How does a small protein grip a surface that water already suits so well? This site on bacterial 4-oxalocrotonate tautomerase is mostly loops and helices, rich in charged and polar side chains. Our 65-residue minibinder has to offer those groups enough to make up for the water it displaces. Every structure and binding outcome here is computed, not measured.

Target sequence: MPYIHIQVSGDPDDSLAAKIAASASELTARILGKDPALTAVVIDFIAASRWFIAGSVLTASTKRSYHWSVSITDETNTKAEKARYMRDVHEEMNRLLGGVADHSYIYVIDARAAAYGWGGETQEHRYQHA

Starting binder sequence: GLRAAAARIRTADELFGVLRDIEDYLDERGLPHEDYKARRNEVLKDGLSFADHVAALRAIVDSLQ

In silico complex, binder last:
Amino acid sequence: MPYIHIQVSGDPDDSLAAKIAASASELTARILGKDPALTAVVIDFIAASRWFIAGSVLTASTKRSYHWSVSITDETNTKAEKARYMRDVHEEMNRLLGGVADHSYIYVIDARAAAYGWGGETQEHRYQHA
Amino acid sequence: GLRAAAARIRTADELFGVLRDIEDYLDERGLPHEDYKARRNEVLKDGLSFADHVAALRAIVDSLQ
Repeated sequence: MPYIHIQVSGDPDDSLAAKIAASASELTARILGKDPALTAVVIDFIAASRWFIAGSVLTASTKRSYHWSVSITDETNTKAEKARYMRDVHEEMNRLLGGVADHSYIYVIDARAAAYGWGGETQEHRYQHA
Repeated sequence: GLRAAAARIRTADELFGVLRDIEDYLDERGLPHEDYKARRNEVLKDGLSFADHVAALRAIVDSLQ
């Protein structure tokens, strides 16, 4: 049950957002084994004038940046899957954004099943009472 | 061991703990993860009862012993 929140530097761009969302669903399904029908993706665009890397404002750079957060139920993915996911996300965002800073961060959030859920129920409840 | 941990599963939290134990087992022995990942996805799929989730997980553990 992944929830994916992606912040991208630059002006709002609905066409780019749709491409990023499609890639997010595809990568999460292929690498983490998550069902795209149960995957939510939310994308924010953050002005480059409010984005700083190593103390420098991003408007001084030709590169873009992102912050990618994916929430998953803990223990449902291996370390190797997470490492591959982070690498492939970075490569895809580099392609879609036309170049990204190395300091673009991704967090795979391993959520305890009792503290994470959807539709008003925890993952623990859904597995225990399925 | 894995078999004992899988036999003691009574809650979803314990089921998830055994998934972690399997990953550790494979890592400690340098074993490939591809078959495990496919079978884990079967264990975790929607629509199974808790008993079926546990049975599928125990089958994975049995295959590793």

The starting binder, our first running best, has no reliably predicted position on the target. All changes are to the binder.

## Design 1: S49F

Q: Would S49F be expected to bind any differently from the running best?

A: Yes, more weakly. A small polar serine in a binder loop becomes a large aromatic residue. Neither version can be placed reliably on the target, so contacts cannot explain the loss. The change is dropped.

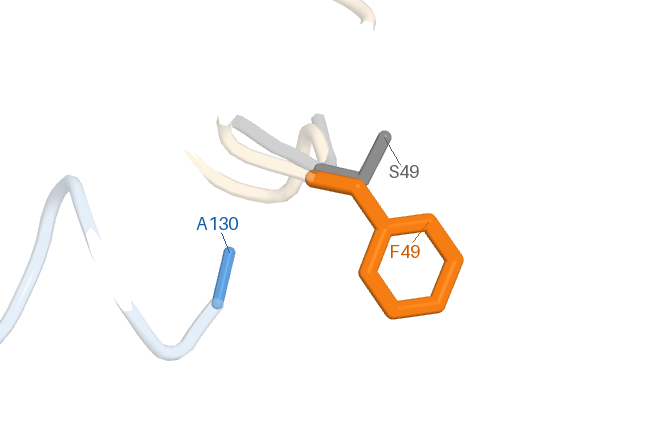
S49F near target A130, with the old side chain gray, the new one orange and the target blue. Throughout, dashed lines are the polar contacts of just the one model drawn; the text follows the consensus of the predictions, so the two can differ.

## Design 2: N41G

Q: Does N41G undermine the running best's predicted binding?

A: Yes, it does. Glycine tends to destabilize helices and may loosen the binder's helix 3, though there is still no dependable interface to inspect. The starting binder stays.

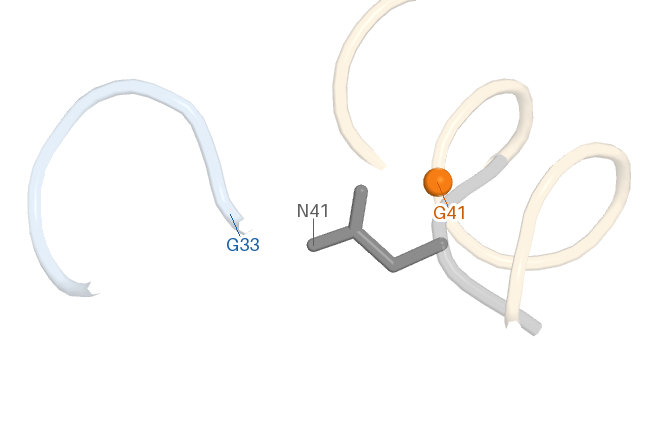
N41G, shown with target G33.

## Design 3: D13E+F16L

Q: Should D13E+F16L bind worse than the running best?

A: No, it is predicted to bind better, and the binder now has a well-defined position. On its helix 2, E13 forms a salt bridge with target R112, despite lying near the similarly charged target E124. Binder L16 rests against target E75 and Y127.

Glutamate's extra reach may help, as may leucine's smaller bulk, but the two cannot be separated here. Both are carried forward.

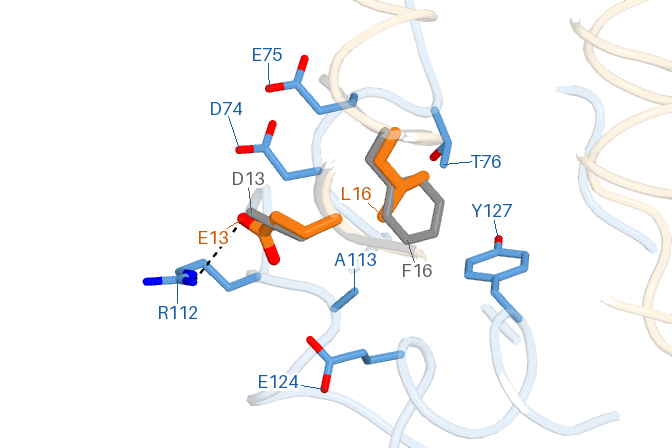
D13E+F16L among target D74, E75, T76, R112, A113, E124 and Y127.

## Design 4: Y36F+K37V

Q: Would Y36F+K37V alter how strongly the binder is predicted to bind?

A: Yes, it should bind more strongly. On helix 3, binder position 36 still only grazes target T78, and position 37 still leans on target E81. These unchanged contacts do not explain the gain, although less polar side chains may be easier to shield from water. Both changes join the running best.

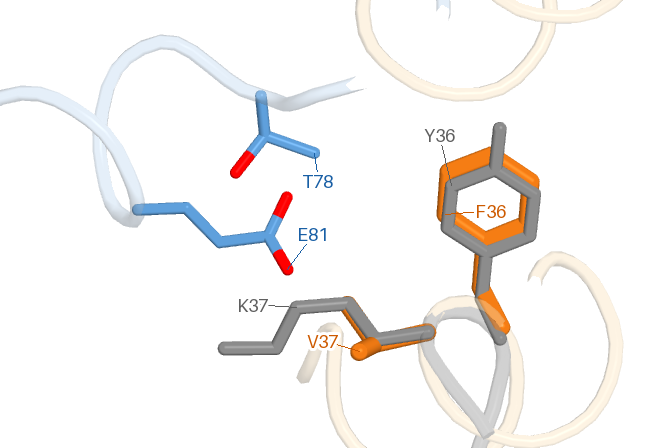
Y36F+K37V beside target T78 and E81.

## Design 5: E13R+R20E

Q: Does E13R+R20E undermine what the running best already does well?

A: Yes, predicted binding is far worse. Binder E13 had paired with target R112, and binder R20 with target E75. With both helix 2 charges reversed, the binder has no reliable placement. Its net charge is the same, but each reversal would put like charges face to face, a likely cause of the loss. Neither is kept.

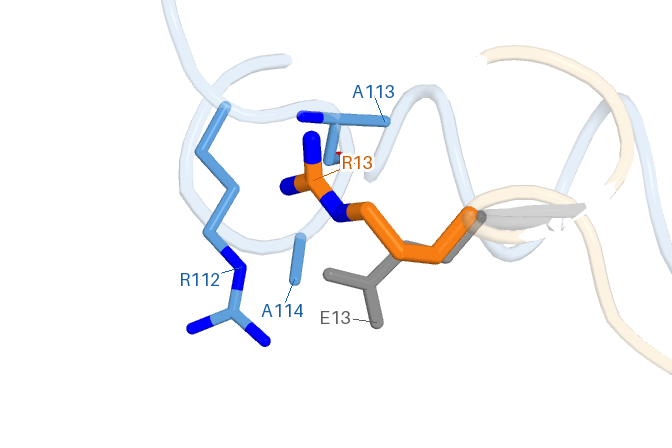
E13R overlaid on the earlier design's pose, with target R112, A113 and A114.

## Design 6: H53R

Q: Should we expect H53R to bind worse than the running best?

A: No, it is modelled to bind better. The histidine on binder helix 4 lay against target Y127. Arginine keeps that contact and adds a hydrogen bond to the same residue's backbone, plausibly because its longer side chain can reach the carbonyl oxygen. Elsewhere, binder H33 settles against target T78. H53R is carried forward.

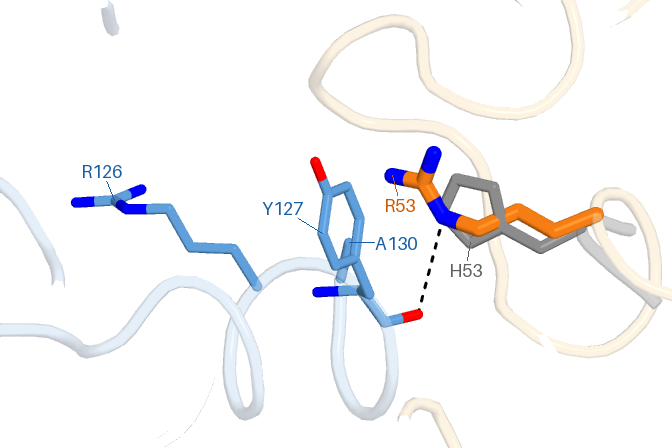
H53R with target R126, Y127 and A130.

## Design 7: L44I

Q: Would L44I leave the binder holding the target any differently?

A: No, predicted binding is essentially unchanged. Binder L44, on helix 3, touches target T76 and Y127, while isoleucine keeps only T76. A nonpolar side chain of the same size seems to be enough, even when it branches differently. The running best retains leucine.

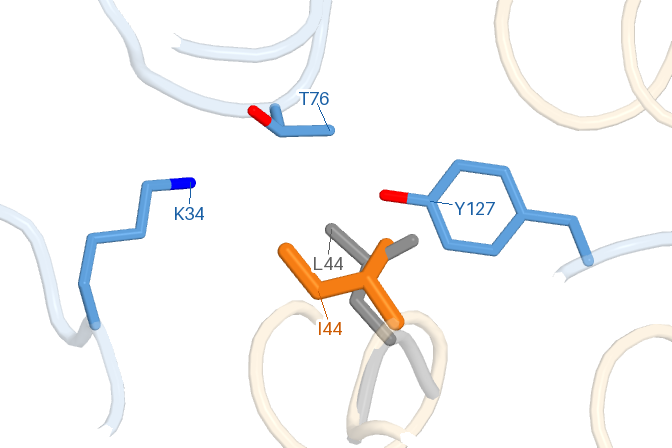
L44I with target K34, T76 and Y127.

## Design 8: L44M

Q: Does L44M weaken the running best's hold?

A: No, it keeps pace in the prediction. Methionine preserves the contact with target Y127 and gives up target T76, the reverse of isoleucine. Apparently either contact can be spared when a medium-sized nonpolar residue fills the space. Leucine stays.

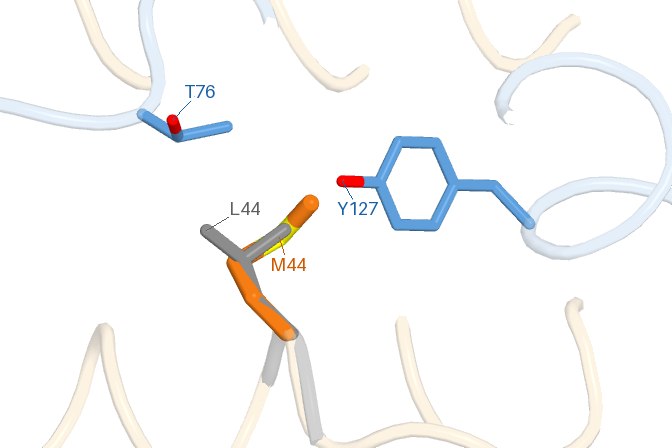
L44M beside target T76 and Y127.

## Design 9: R20Y+G47S

Q: Is R20Y+G47S expected to bind worse than the running best?

A: Yes, worse. Tyrosine at binder position 20 still touches target E75 but has no charge to sustain arginine's salt bridge. Binder loop position 47 only brushes target A130 either way, while neighbouring binder D46 loses target L38. The missing charge pair is a reasonable suspect, but replacing a flexible loop glycine could matter too. Both changes are dropped.

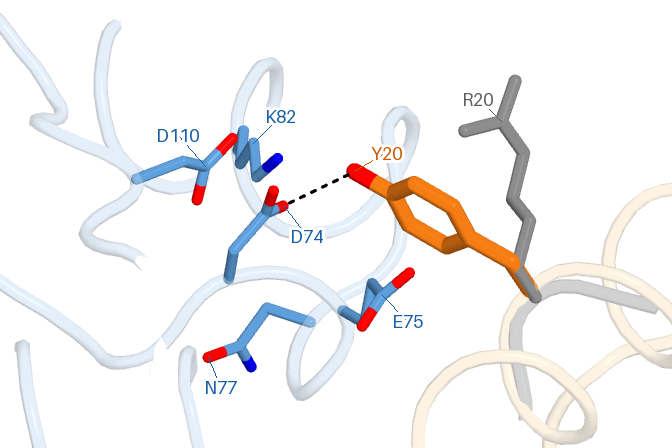
R20Y among target D74, E75, N77, K82 and D110.

## Design 10: S49V

Q: Would S49V make any difference to predicted binding?

A: No, essentially none. The binder's loop serine only skims target A130, and valine makes no lasting contact at all. There was probably little to lose at this edge of the interface. Serine remains.

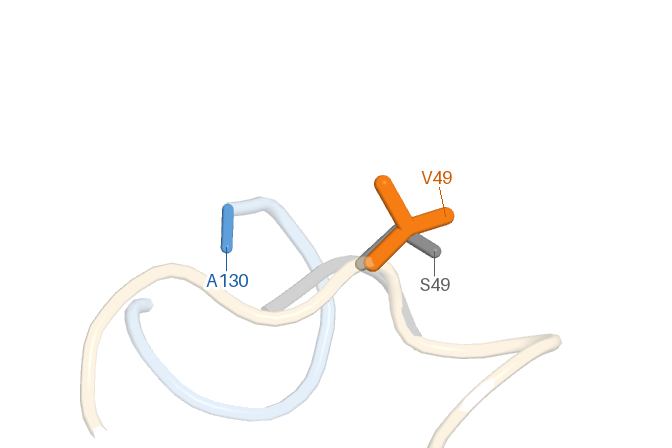
S49V near target A130.

## Design 11: L44F

Q: Does L44F undercut the running best?

A: Yes, its computed binding is far weaker. Phenylalanine touches target T76 and Y127 as leucine did, and binder F36 gains firmer contact with target T78. However, binder H33 loses target T78, binder D46 loses target L38, and binder R53 loses its hydrogen bond to target Y127.

Since isoleucine and methionine are tolerated, the rigid ring may be too bulky, shifting the binder off its other contacts. The change is discarded.

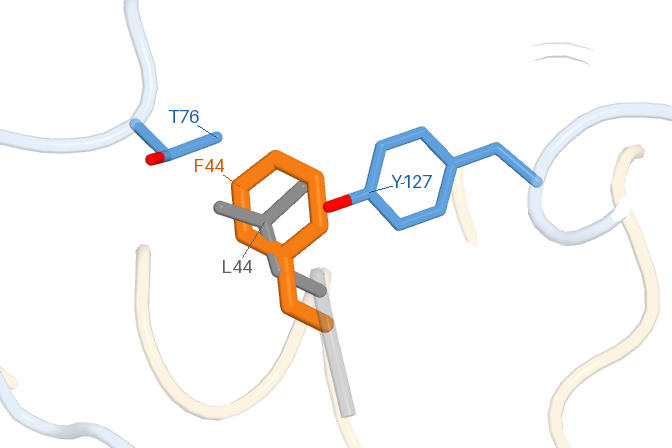
L44F with target T76 and Y127.

## Design 12: E13I+R40P

Q: Should E13I+R40P bind less well than the running best?

A: Yes, far less well by prediction, and the binder's position becomes uncertain. Binder R40 had lain against target T76, hydrogen-bonded to its backbone and formed a salt bridge with target E81. Proline can supply neither polar interaction and may distort helix 3. Isoleucine, meanwhile, removes the charge that paired with target R112. Either could be responsible, and neither is kept.

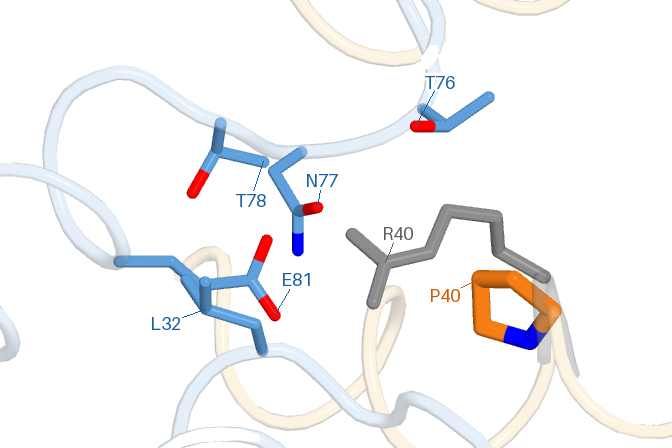
R40P overlaid on the earlier design's pose, with target L32, T76, N77, T78 and E81.

## Design 13: L16K+L48F

Q: Would L16K+L48F bind any differently from the running best?

A: Yes, it is predicted to bind more weakly. Binder K16 keeps target E75, reaches target T73 and A113, and forms a salt bridge with target D74, but leaves target Y127. Binder E13 loses its bridge to target R112 and now sits near the negative D74, and binder H33 loses target T78. Binder loop position 48 just grazes target A130 in both versions.

The new charge pair may cost more in disruption than it returns. The running best stands.

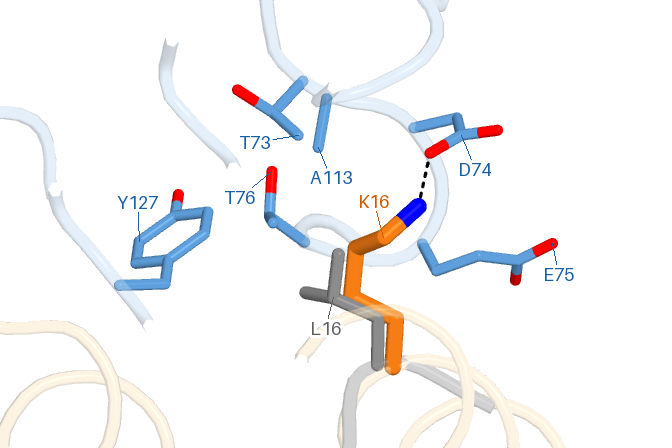
L16K among target T73, D74, E75, T76, A113 and Y127.

## Design 14: H33N+L44Y

Q: Does H33N+L44Y undermine what the running best does well?

A: Yes, the predicted loss is large. On binder helix 3, asparagine barely reaches target T78, where histidine had rested. Tyrosine keeps leucine's contacts with target T76 and Y127, and binder D27 gains a salt bridge with target K79. The contacts alone hardly explain such a drop, but L44F suggests that the ring contributes. Both changes are set aside.

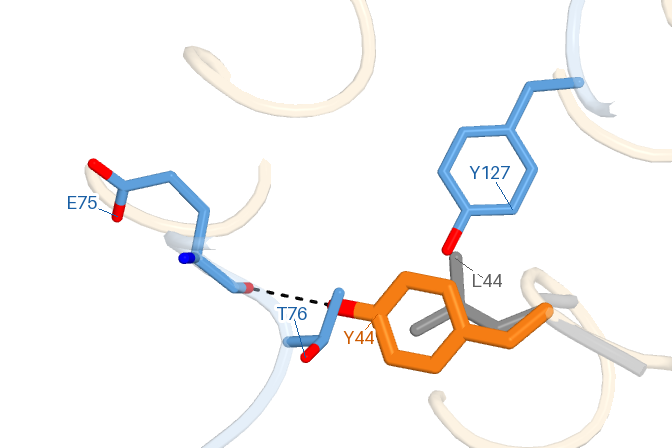
L44Y with target E75, T76 and Y127.

## Design 15: T11L+R40Q

Q: Should we expect weaker binding from T11L+R40Q?

A: Yes, it is computed to be far weaker, with no trustworthy placement. Binder T11, in a loop, had only a glancing contact with target Q128, whereas binder R40 engaged target T76 and E81. Glutamine suits a helix but is shorter than arginine and neutral, which points to lost reach and charge, though T11L may share the blame. Neither is carried forward.

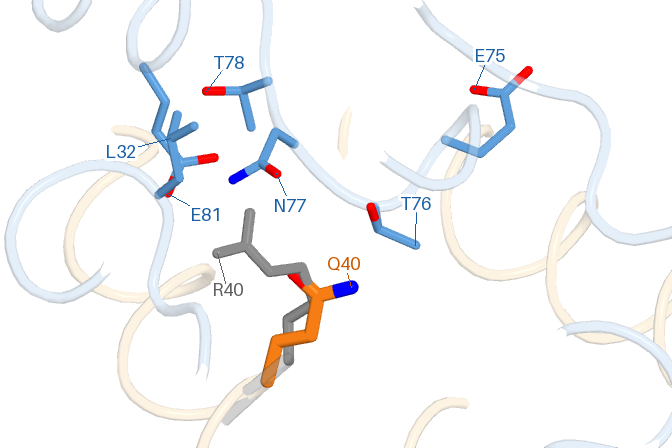
R40Q overlaid on the earlier design's pose, with target L32, E75, T76, N77, T78 and E81.

## Design 16: E13D+L44Y

Q: Would E13D+L44Y shift the predicted binding strength?

A: Yes, sharply downward. Binder D13 keeps the salt bridge to target R112 and is no longer close to target E124. Binder Y44 still touches target T76 and Y127 and adds a hydrogen bond to the backbone of target E75. Binder D27 pairs with target K79, while binder H33 loses target T78.

Much of that sounds favorable, yet every ring tried at binder position 44 accompanies a large loss, suggesting a poor fit. The effect of E13D is unresolved, and both changes are dropped.

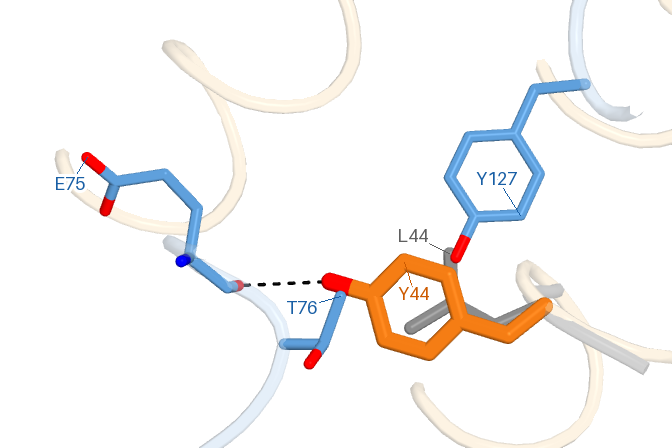
L44Y beside target E75, T76 and Y127.

## Design 17: A12S+L16F

Q: Does A12S+L16F erode the running best's binding?

A: Yes, it is modelled to bind worse. Binder position 12, on helix 2, keeps its backbone hydrogen bond to target Q128. Restoring phenylalanine at binder position 16 adds target T73, T76 and A113 to leucine's partners, E75 and Y127, but binder H33 loses target T78. The ring may crowd the site, or serine may weaken the helix. The running best is unchanged.

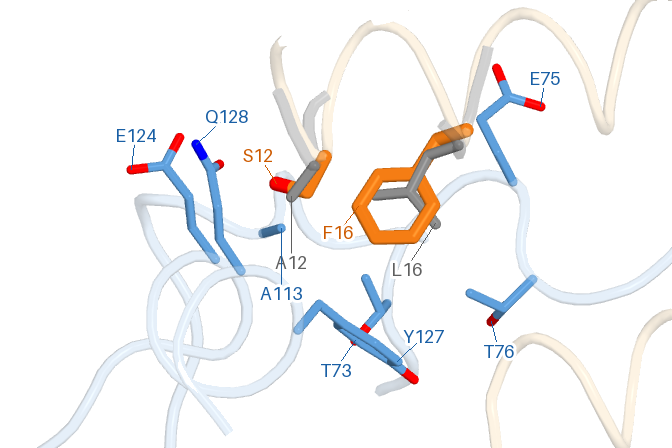
A12S+L16F among target T73, E75, T76, A113, E124, Y127 and Q128.

## Design 18: R10Q

Q: Should R10Q bind worse than the running best?

A: No, it is predicted to bind about the same. This binder loop residue hydrogen-bonds to target Q128 through its backbone, which glutamine does too. That probably explains why the side chain's charge matters so little. Arginine stays.

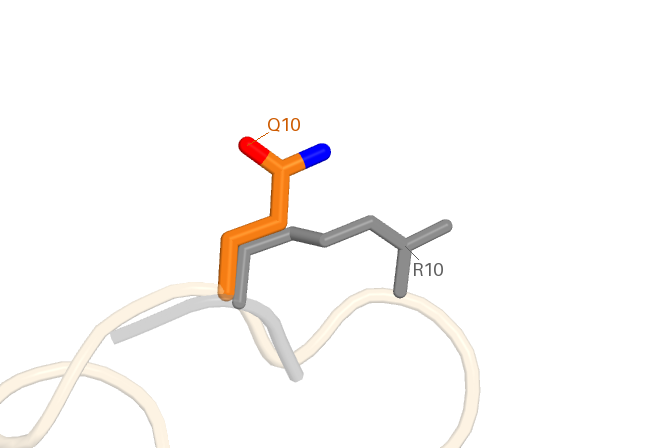
R10Q, with no target residue near enough to be drawn.

## Design 19: D46Y

Q: Would D46Y leave the binder gripping the target any differently?

A: No, computed binding is essentially the same. In this binder loop, tyrosine keeps aspartate's contact with target L38 and also reaches target W118. The added aromatic contact brings no clear benefit, for reasons the contacts do not reveal, and the change is not kept.

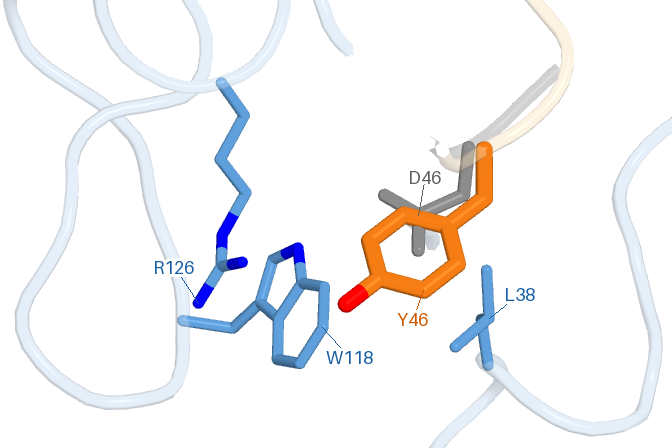
D46Y with target L38, W118 and R126.

## What this target wants

The overall best is design 6, which carries D13E+F16L+Y36F+K37V+H53R. It is predicted to bind far better than the start, with a confidently modelled interface.

Final binder sequence: GLRAAAARIRTAEELLGVLRDIEDYLDERGLPHEDFVARRNEVLKDGLSFADRVAALRAIVDSLQ

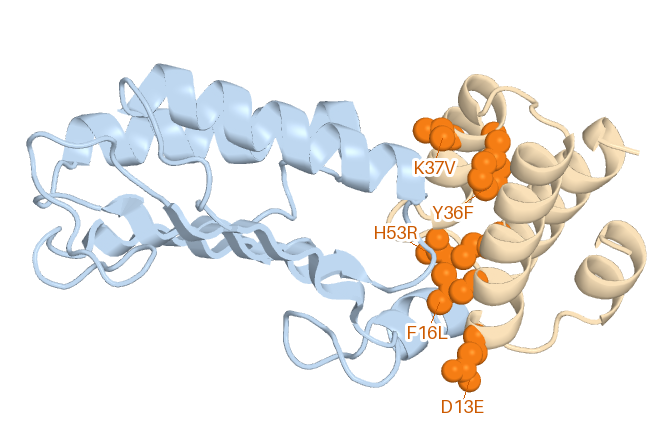
The final complex, with the target pale blue, the binder pale orange and the side chains that differ from the start as orange spheres.

The predictions favor matched charges: binder E13 opposite target R112, binder R20 opposite target E75, and binder R40 opposite target E81, where it also reaches the backbone of target T76. Every design that removes or reverses one of these charges fares worse, although none tests a position alone.

Around target Y127, they favor medium-sized nonpolar side chains, with leucine at binder position 16 and leucine, isoleucine or methionine at 44. Arginine at binder position 53 adds a hydrogen bond to the target backbone there, and is the only gain traced to a single change. Binder F36 and V37, near target T78 and E81, are favored as a pair.

Supporting contacts come from binder E23 and H33 at target T78, and from binder F50 and the backbones of binder R10 and A12 at target Q128. Binder loop positions 10, 46 and 49 tolerate glutamine, tyrosine and valine respectively, without predicted gain.

The predictions argue against an aromatic ring at binder position 44, against disturbing the matched charges and, less certainly, against lysine or phenylalanine at binder position 16. They favor side chains that fit while leaving the rest of the interface intact over those that simply touch more of the target.